Our target is a nucleotidyltransferase domain-containing protein from a Gammaproteobacteria bacterium.

Target sequence: MLGDAAMTKAMLDTMEERTANRETVDAATVRIMDAFVERLGKADLPEVQRVLLYGSRARGNWHEESDVDIAVVFRGEAPRAFPFGLLRRLSRIAHEAMWATGCAIYPSAKPVFEAQIKEPSTAGNAAFFESLATEGIEWTPRNG

Starting minibinder: MRRRRRRRRRRRRRIEELIEEIRRLASERFNEEAQEVMEELAQAPNPRAASKELEWILAYLEA

The predicted pose of the binder on its target:
Amino acid sequence: MLGDAAMTKAMLDTMEERTANRETVDAATVRIMDAFVERLGKADLPEVQRVLLYGSRARGNWHEESDVDIAVVFRGEAPRAFPFGLLRRLSRIAHEAMWATGCAIYPSAKPVFEAQIKEPSTAGNAAFFESLATEGIEWTPRNG
Amino acid sequence: MRRRRRRRRRRRRRIEELIEEIRRLASERFNEEAQEVMEELAQAPNPRAASKELEWILAYLEA
């Protein structure tokens, strides 16, 4: 057995594992997330760093009534004032994605900031940001 | 009928309570956009999700 061949196989398995993470998400959630990300990319918003699916739909322990929990990560630090405008914009985009897919599952999109994920202890809900870091499934467009 | 109206009042009252606390904590920063968000959440078809969202906003403001 050659070390190079084993490393190449491990690399391929890791890439397949990342794809499988999306593949383990239920079909309705995949459709909502795809529609959400497409619409997000056309919206007039500050720079979006990442888009994360989290919560039970990401963990795989969802039930029929579970929300689709979405975190949109913006670059930089959280503003002192709550960004109500961003929340409203994201909620509208999520609602439109729900309508476009004809799904009865409620999407919940939240604006979060890069600094809150890097230092959860500085946020008002540290457990929330820690869960994003451990269970979030990336839905950010890969090549832009 | 009375059960349905009482449950609707309880959910509406909880959402109203969360909105009032958000208004208090945001204080002078509670602007027109905040008002629009509160109105949309108060009318949301899924009140459980709306309450969860309002509680998340509260946690941000309390930080």
């Amino acid at each position: 057995m050659l070390g190079d061949a084993a490393m190449t196989k491990a690399m391929l398995d890791t890439m397949e594992e990342r794809t499988a993470n999306r593949e383990t998400v239920d079909a309705a959630t995949v459709r909502i997330m795809d529609a959400f990300v497409e619409r997000l990319g056309k919206a007039d918003l500050p720079e979006v760093q990442r888009v994360l699916l989290y919560g039970s739909r990401a963990r795989g322990n969802w039930h029929e009534e579970s929300d689709v929990d979405i975190a949109v990560v913006f670059r930089g630090e959280a503003p002192r004032a709550f960004p109500f405008g961003l929340l409203r914009r994201l909620s509208r985009i999520a609602h439109e994605a729900m309508w476009a897919t004809g799904c009865a599952i409620y999407p919940s999109a939240k604006p979060v900031f890069e600094a809150q994920i890097k230092e959860p202890s500085t946020a008002g809900n540290a457990a929330f940001f820690e869960s994003l870091a451990t269970e979030g499934i990336e839905w950010t467009p890969r090549n832009g | 009928m009375r059960r349905r109206r009482r449950r609707r009042r309880r959910r509406r009252r909880r959402i109203e309570e969360l909105i009032e606390e958000i208004r208090r904590l945001a204080s002078e920063r509670f602007n027109e956009e905040a008002q629009e968000v509160m109105e949309e959440l108060a009318q949301a078809p899924n009140p459980r999700a709306a309450s969860k969202e309002l509680e998340w906003i509260l946690a941000y403001l309390e930080a």

Every structure and binding outcome here is a computational prediction; none has been measured.

We begin with A to Y at position 34 and E to A at position 36, in the binder's second helix. A34 rests against the target's F84, while E36 forms a salt bridge with its R88. Predicted affinity is compromised, so the starting sequence remains our working design. The variant cannot be placed reliably on the target. Tyrosine may be too bulky, or the salt bridge may be missed.

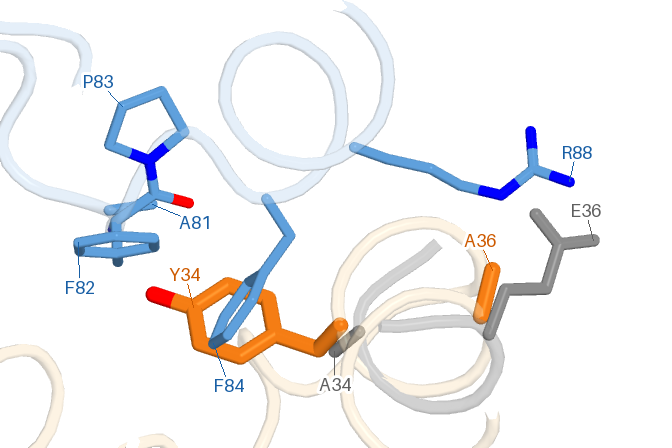
A to Y at 34 and E to A at 36, overlaid on the earlier pose near target F84 and R88, with old side chains gray, new ones orange and target residues blue. Each close-up shows one of several predicted models, with close polar atoms joined by dashes; only those that persist from model to model count as bonds in the text.

Now take W to F at position 56, in the third helix, where W56 lies against the target's F82, K110, P111 and F128. In our computational screen, this is predicted to strengthen binding greatly, and it enters the working design. F56 still meets F82, K110 and F128. No added contact explains the gain, but perhaps the smaller ring settles more comfortably among these aromatic rings and the lysine's hydrocarbon stem.

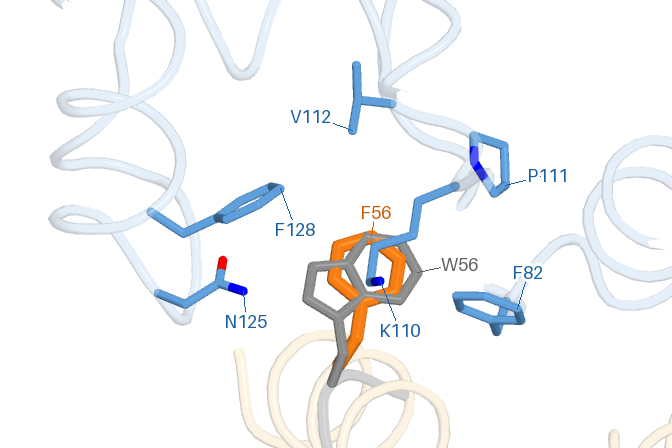
W to F at 56, with target F82, K110, P111 and F128.

At the same spot, we try F to N at position 56, replacing the ring that touches target F82, K110 and F128. We annotate this as strongly affinity-reducing in the prediction, and keep F56. No dependable binding arrangement emerges. A small polar amide is probably a poor substitute for a ring in such greasy surroundings.

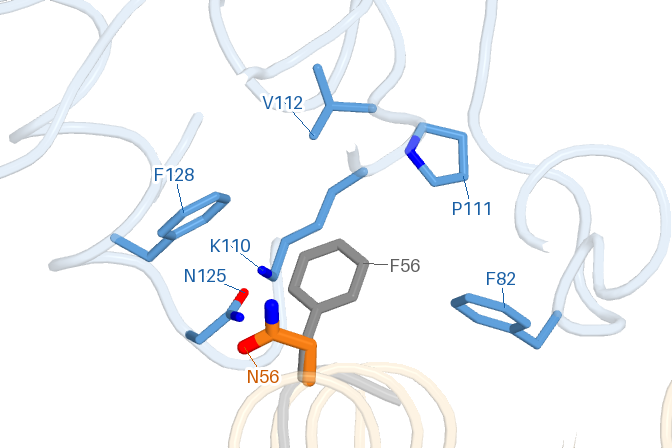
F to N at 56, overlaid on the earlier pose near target F82, K110 and F128.

The next variant pairs E to M at position 53 with Y to Q at position 60. E53 hydrogen-bonds to the target's S108 and forms a salt bridge with K110. Y60 lies against target A78, F82 and P83 and hydrogen-bonds to the backbone of P79. The binder's modelled hold is stronger, and both changes join the working design.

M53 now touches target L87 and K110, while Q60 meets F82 and F129 and hydrogen-bonds to Q116. Elsewhere, the binder's V37 moves from target F84 to L87, and its R29 no longer sits near the like-charged R80. Methionine's flexible, nonpolar chain plausibly suits its neighbours, but we cannot divide the credit.

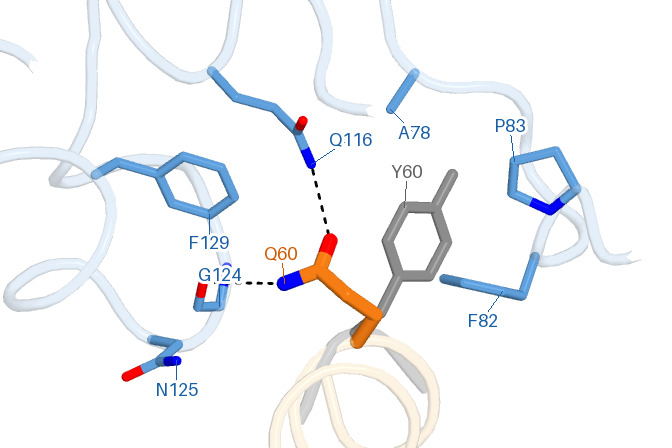
Y to Q at 60, with target F82, Q116 and F129.

Consider I to Y at position 57. The binder's I57 nestles among target F82, F84 and L87. With this change, the predicted interaction is severely undermined, and isoleucine stays. The variant's position on the target becomes uncertain. I suspect this hydrophobic cluster has no room for a long, rigid ring tipped with a hydroxyl.

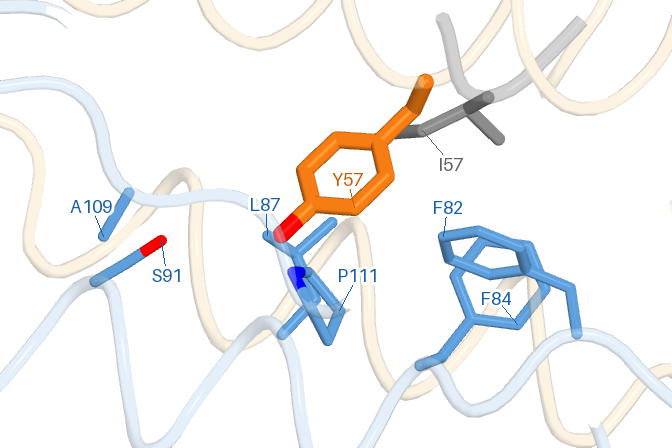
I to Y at 57, overlaid on the earlier pose near target F82, F84 and L87.

Next come E to D at position 33 and Q to Y at position 60. E33 touches the target's F84, G85 and R88, and Q60 sits by F82 and F129, bonded to Q116. Computed binding is improved, and we carry both forward. D33 stays against F84 and G85 and forms a salt bridge with R88, while Y60 recovers its original contacts, including the P79 backbone bond. The shorter acid may present its charge better, though the returning ring could also contribute.

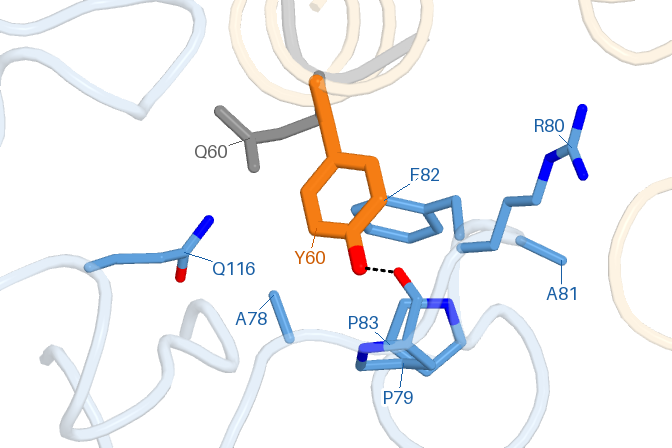
Q to Y at 60, with target A78, P79, F82 and P83.

Now we make D to L at position 33 and E to Q at position 36. D33 holds that salt bridge to target R88, and E36 leans on the same arginine. Predicted affinity is badly compromised, so neither is kept. The model finds no convincing placement. Removing both negative charges beside R88 is a plausible cause, although leucine's shape could matter too.

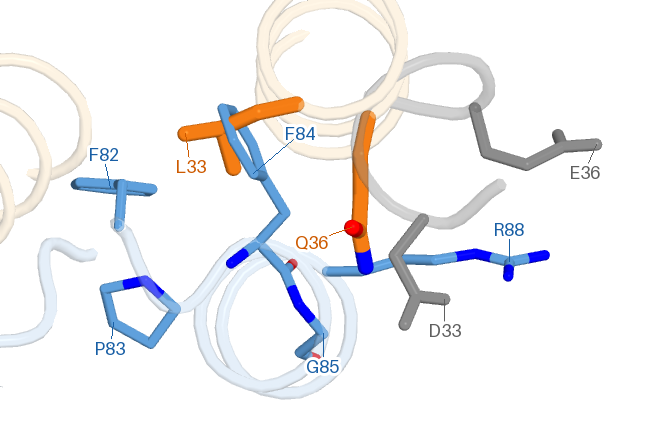
D to L at 33 and E to Q at 36, overlaid on the earlier pose near target F84, G85 and R88.

Here is A to L at position 26, with Y to Q at position 60. A26, in the binder's first helix, has no lasting target contact, while Y60 occupies its patch around target F82. Our screen predicts much weaker binding, and the working design stands. The complex is no longer well defined. Since Q60 was accommodated earlier, suspicion falls on the larger leucine, which might disturb how the binder's helices fit together.

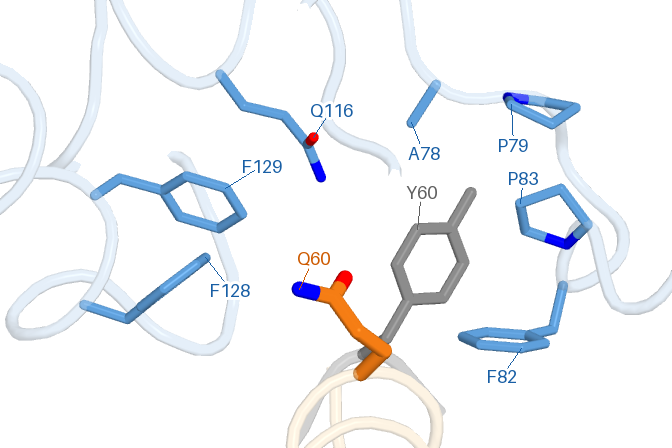
Y to Q at 60, with target P79, F82, Q116 and F129.

We turn to Q to R at position 35 and L to A at position 54. Neither original residue consistently touches the target. The predicted annotation is strongly affinity-reducing, and both are dropped. There is no trustworthy bound structure, and direct contacts do not explain why. Trimming the leucine could weaken the binder's own core, or the added positive charge could be unwelcome.

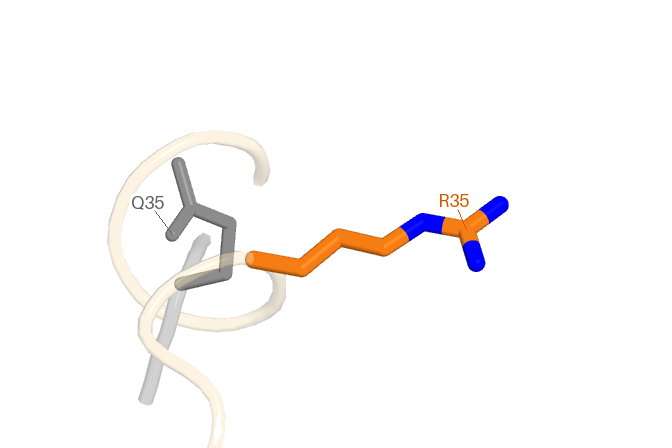
Q to R at 35, with no target residue close enough to draw.

Another variant combines R to E at position 48 with Y to Q at position 60. R48 has no regular partner on the target, and Y60 lies along target A78, F82 and P83, bonded to P79. The modelled hold is essentially unchanged, so we keep the working design. E48 also stays free, while Q60 touches target F82 and F129 and hydrogen-bonds to Q116 and N125. Those bonds may compensate for the missing ring.

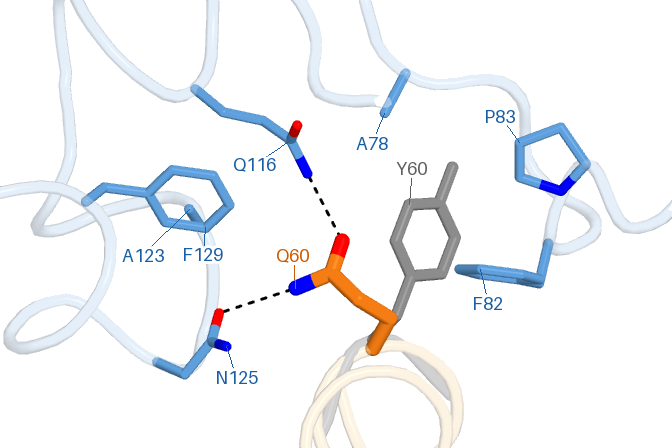
Y to Q at 60, with target F82, Q116, N125 and F129.

Now try L to T at position 25 and E to A at position 36. L25 makes no sustained target contact, and E36 rests on target R88. With this pair, the computed interaction is largely undisturbed, and we adopt neither. T25 remains off the interface, and A36 still reaches R88. The charge at 36 seems dispensable, perhaps because the binder's D33 supplies the salt bridge.

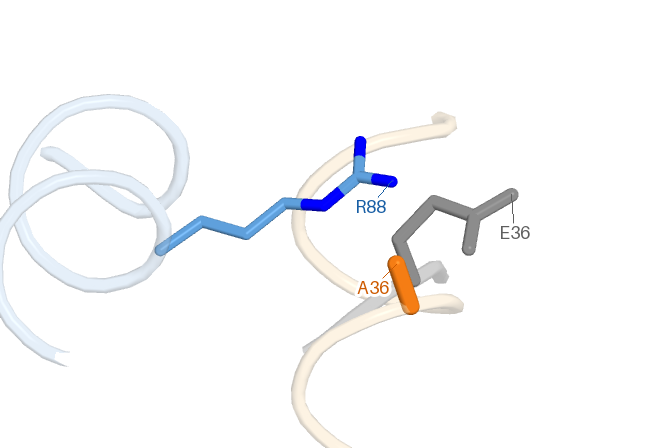
E to A at 36, with target R88.

Next are A to N at position 49 and Y to L at position 60. A49 sits against the target's D67 and Y106, and Y60 against the F82 patch. Predicted binding is reduced, and we set the variant aside. N49 hydrogen-bonds to D67, but both it and the binder's N46 lose touch with Y106. L60 meets target F82, G124 and F129 without the P79 bond. Either loss could outweigh the new hydrogen bond.

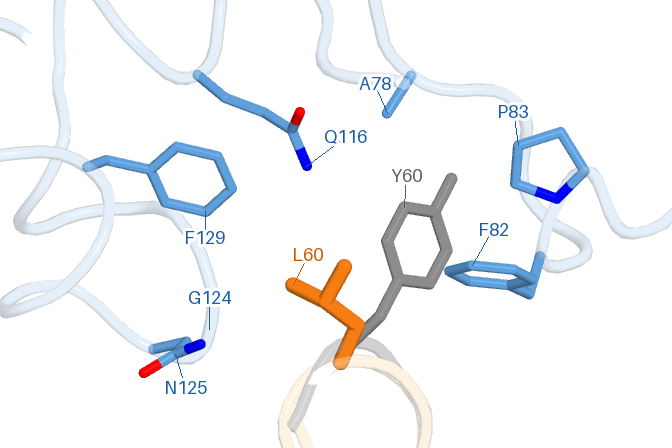
Y to L at 60, with target F82, G124 and F129.

Then we have E to A at position 36 alone, shortening the side chain that leans on target R88. Predicted affinity is effectively unaltered, and E36 stays. Alanine maintains the contact, so this design does not appear to need an acid here. That makes Y34 the likelier problem in our first variant, although that design lacked D33.

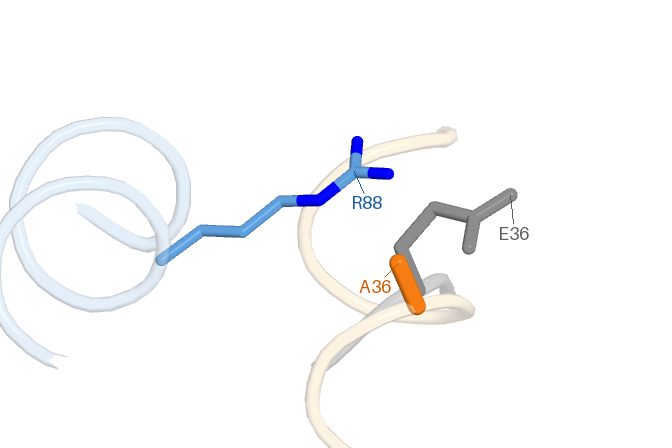
The single change of E to A at 36, beside target R88.

Take A to I at position 34 with L to W at position 61. A34 adjoins the target's F84, and L61 only grazes F82. The screen predicts a large loss of binding, so neither goes forward. The variant has no reliable docking arrangement. Both changes add bulk, and both variants that enlarge position 34 have fared poorly, suggesting little room beside F84.

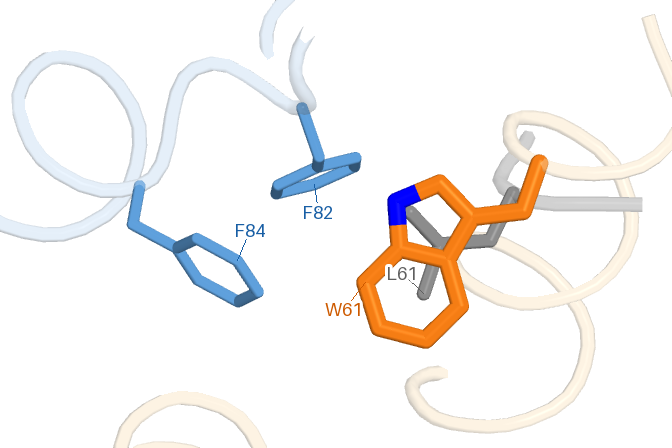
L to W at 61, with target F82 and F84.

Now we pair E to N at position 36 with Y to F at position 60. E36 touches target R88, and Y60 hydrogen-bonds to the target's P79 backbone. We annotate the prediction as strongly affinity-reducing and retain the working design.

N36 touches target F84 and hydrogen-bonds to R88. F60 lies along target A78, P79, A81, F82 and P83, but has no hydroxyl to bond with. Meanwhile, the binder's D33 loses its R88 salt bridge to E39, and A34 leaves F84. This rearrangement or the missing hydroxyl could be responsible.

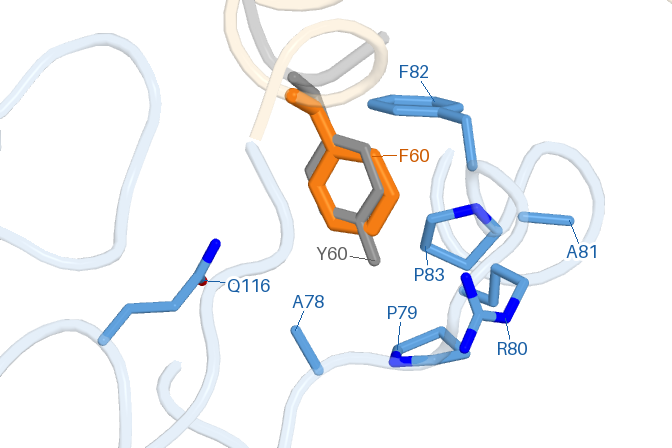
Y to F at 60, with target A78, P79, A81, F82 and P83.

Consider E to D at position 36 and L to W at position 61, residues that respectively lean on target R88 and brush F82. The modelled hold is weaker, and we keep neither. D36 still meets R88, and W61 only skims F82 and F84, so its bulk seems to buy little. Farther away, the binder's P45 leaves target Y106 and its A49 leaves D67, which may reflect a less favorable seating.

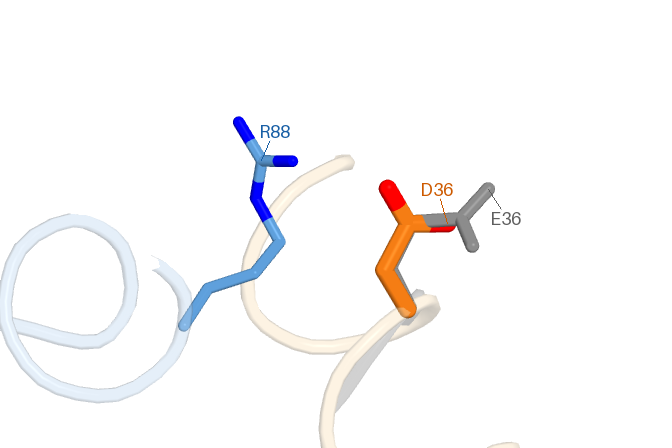
E to D at 36, with target R88.

Here we make K to R at position 52 and M to Y at position 53. K52 forms salt bridges with the target's D67 and D69, and M53 touches L87 and K110. Together, the changes undermine the predicted interaction, and are not retained. R52 preserves the bridges, while Y53 also reaches target Y106, S108 and A109, bonding to the A109 backbone. Yet the binder's V37 loses L87 and its A49 loses D67. The larger side chains may be nudging their neighbours away.

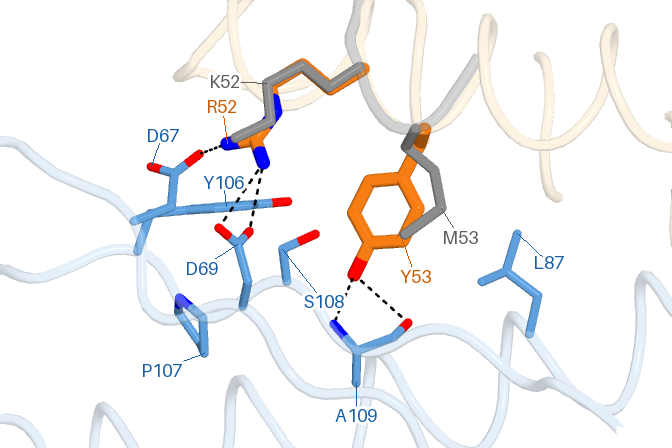
K to R at 52 and M to Y at 53, with target D67, D69, L87, Y106 and A109.

We also try F to L at position 30 and E to D at position 40. F30, in a binder loop, has no persistent target contact, and E40 just brushes target S91. Computed binding is reduced, so the working design stays. Neither replacement holds a target contact, and the binder's P45 and A49 again slip from Y106 and D67. Local contacts explain little, so the effect may be indirect.

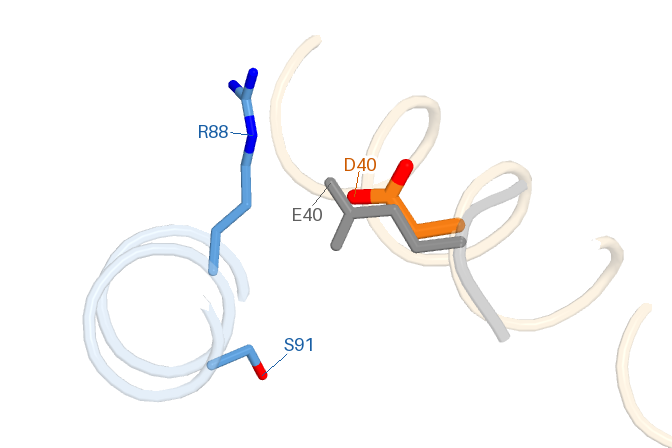
E to D at 40, with target R88 and S91.

That leaves our best design, with E to D at position 33, E to M at position 53 and W to F at position 56. It is predicted to bind far better than the start, with a confidently modelled interface.

Final sequence: MRRRRRRRRRRRRRIEELIEEIRRLASERFNEDAQEVMEELAQAPNPRAASKMLEFILAYLEA

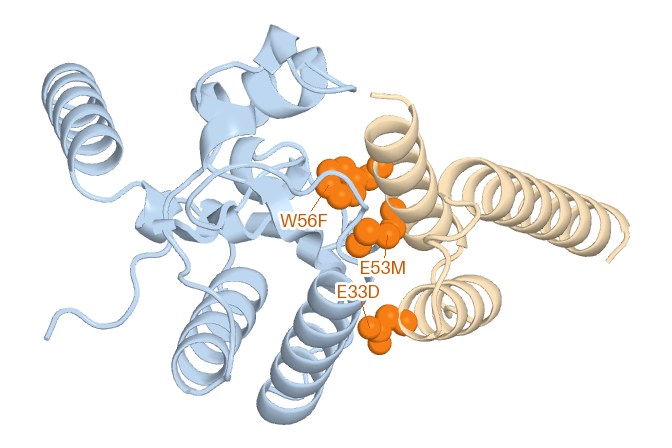
The final complex, with the target pale blue, the binder pale orange and side chains that differ from the start as orange spheres.

So what does this target want? The predictions favor well-fitted hydrophobic side chains on the binder's third helix. Phenylalanine at 56, against target F82, K110, P111, V112 and F128, is the clearest gain, outperforming both tryptophan and asparagine. Isoleucine suits 57, among target F82, F84 and L87, and methionine at 53 belongs to an improved pair. At 60, tyrosine offers both a ring and a bond to the target's P79 backbone, though glutamine looks workable.

Around that centre, the predictions favor an acid at binder position 33 for target R88, and a positive charge at 52 for D67 and D69. They also favor keeping the binder's small alanines at 34, beside target F84, and at 49, beside D67 and Y106. Position 36 can manage with alanine.

Avoid a small polar residue at 56 and tyrosine at 57. With less certainty, because the changes came in pairs, avoid extra bulk at 26, 34, 53 and 61, trimming L54, or removing both acids facing the target's R88. In these models, how a side chain fits appears to matter more than how much it touches.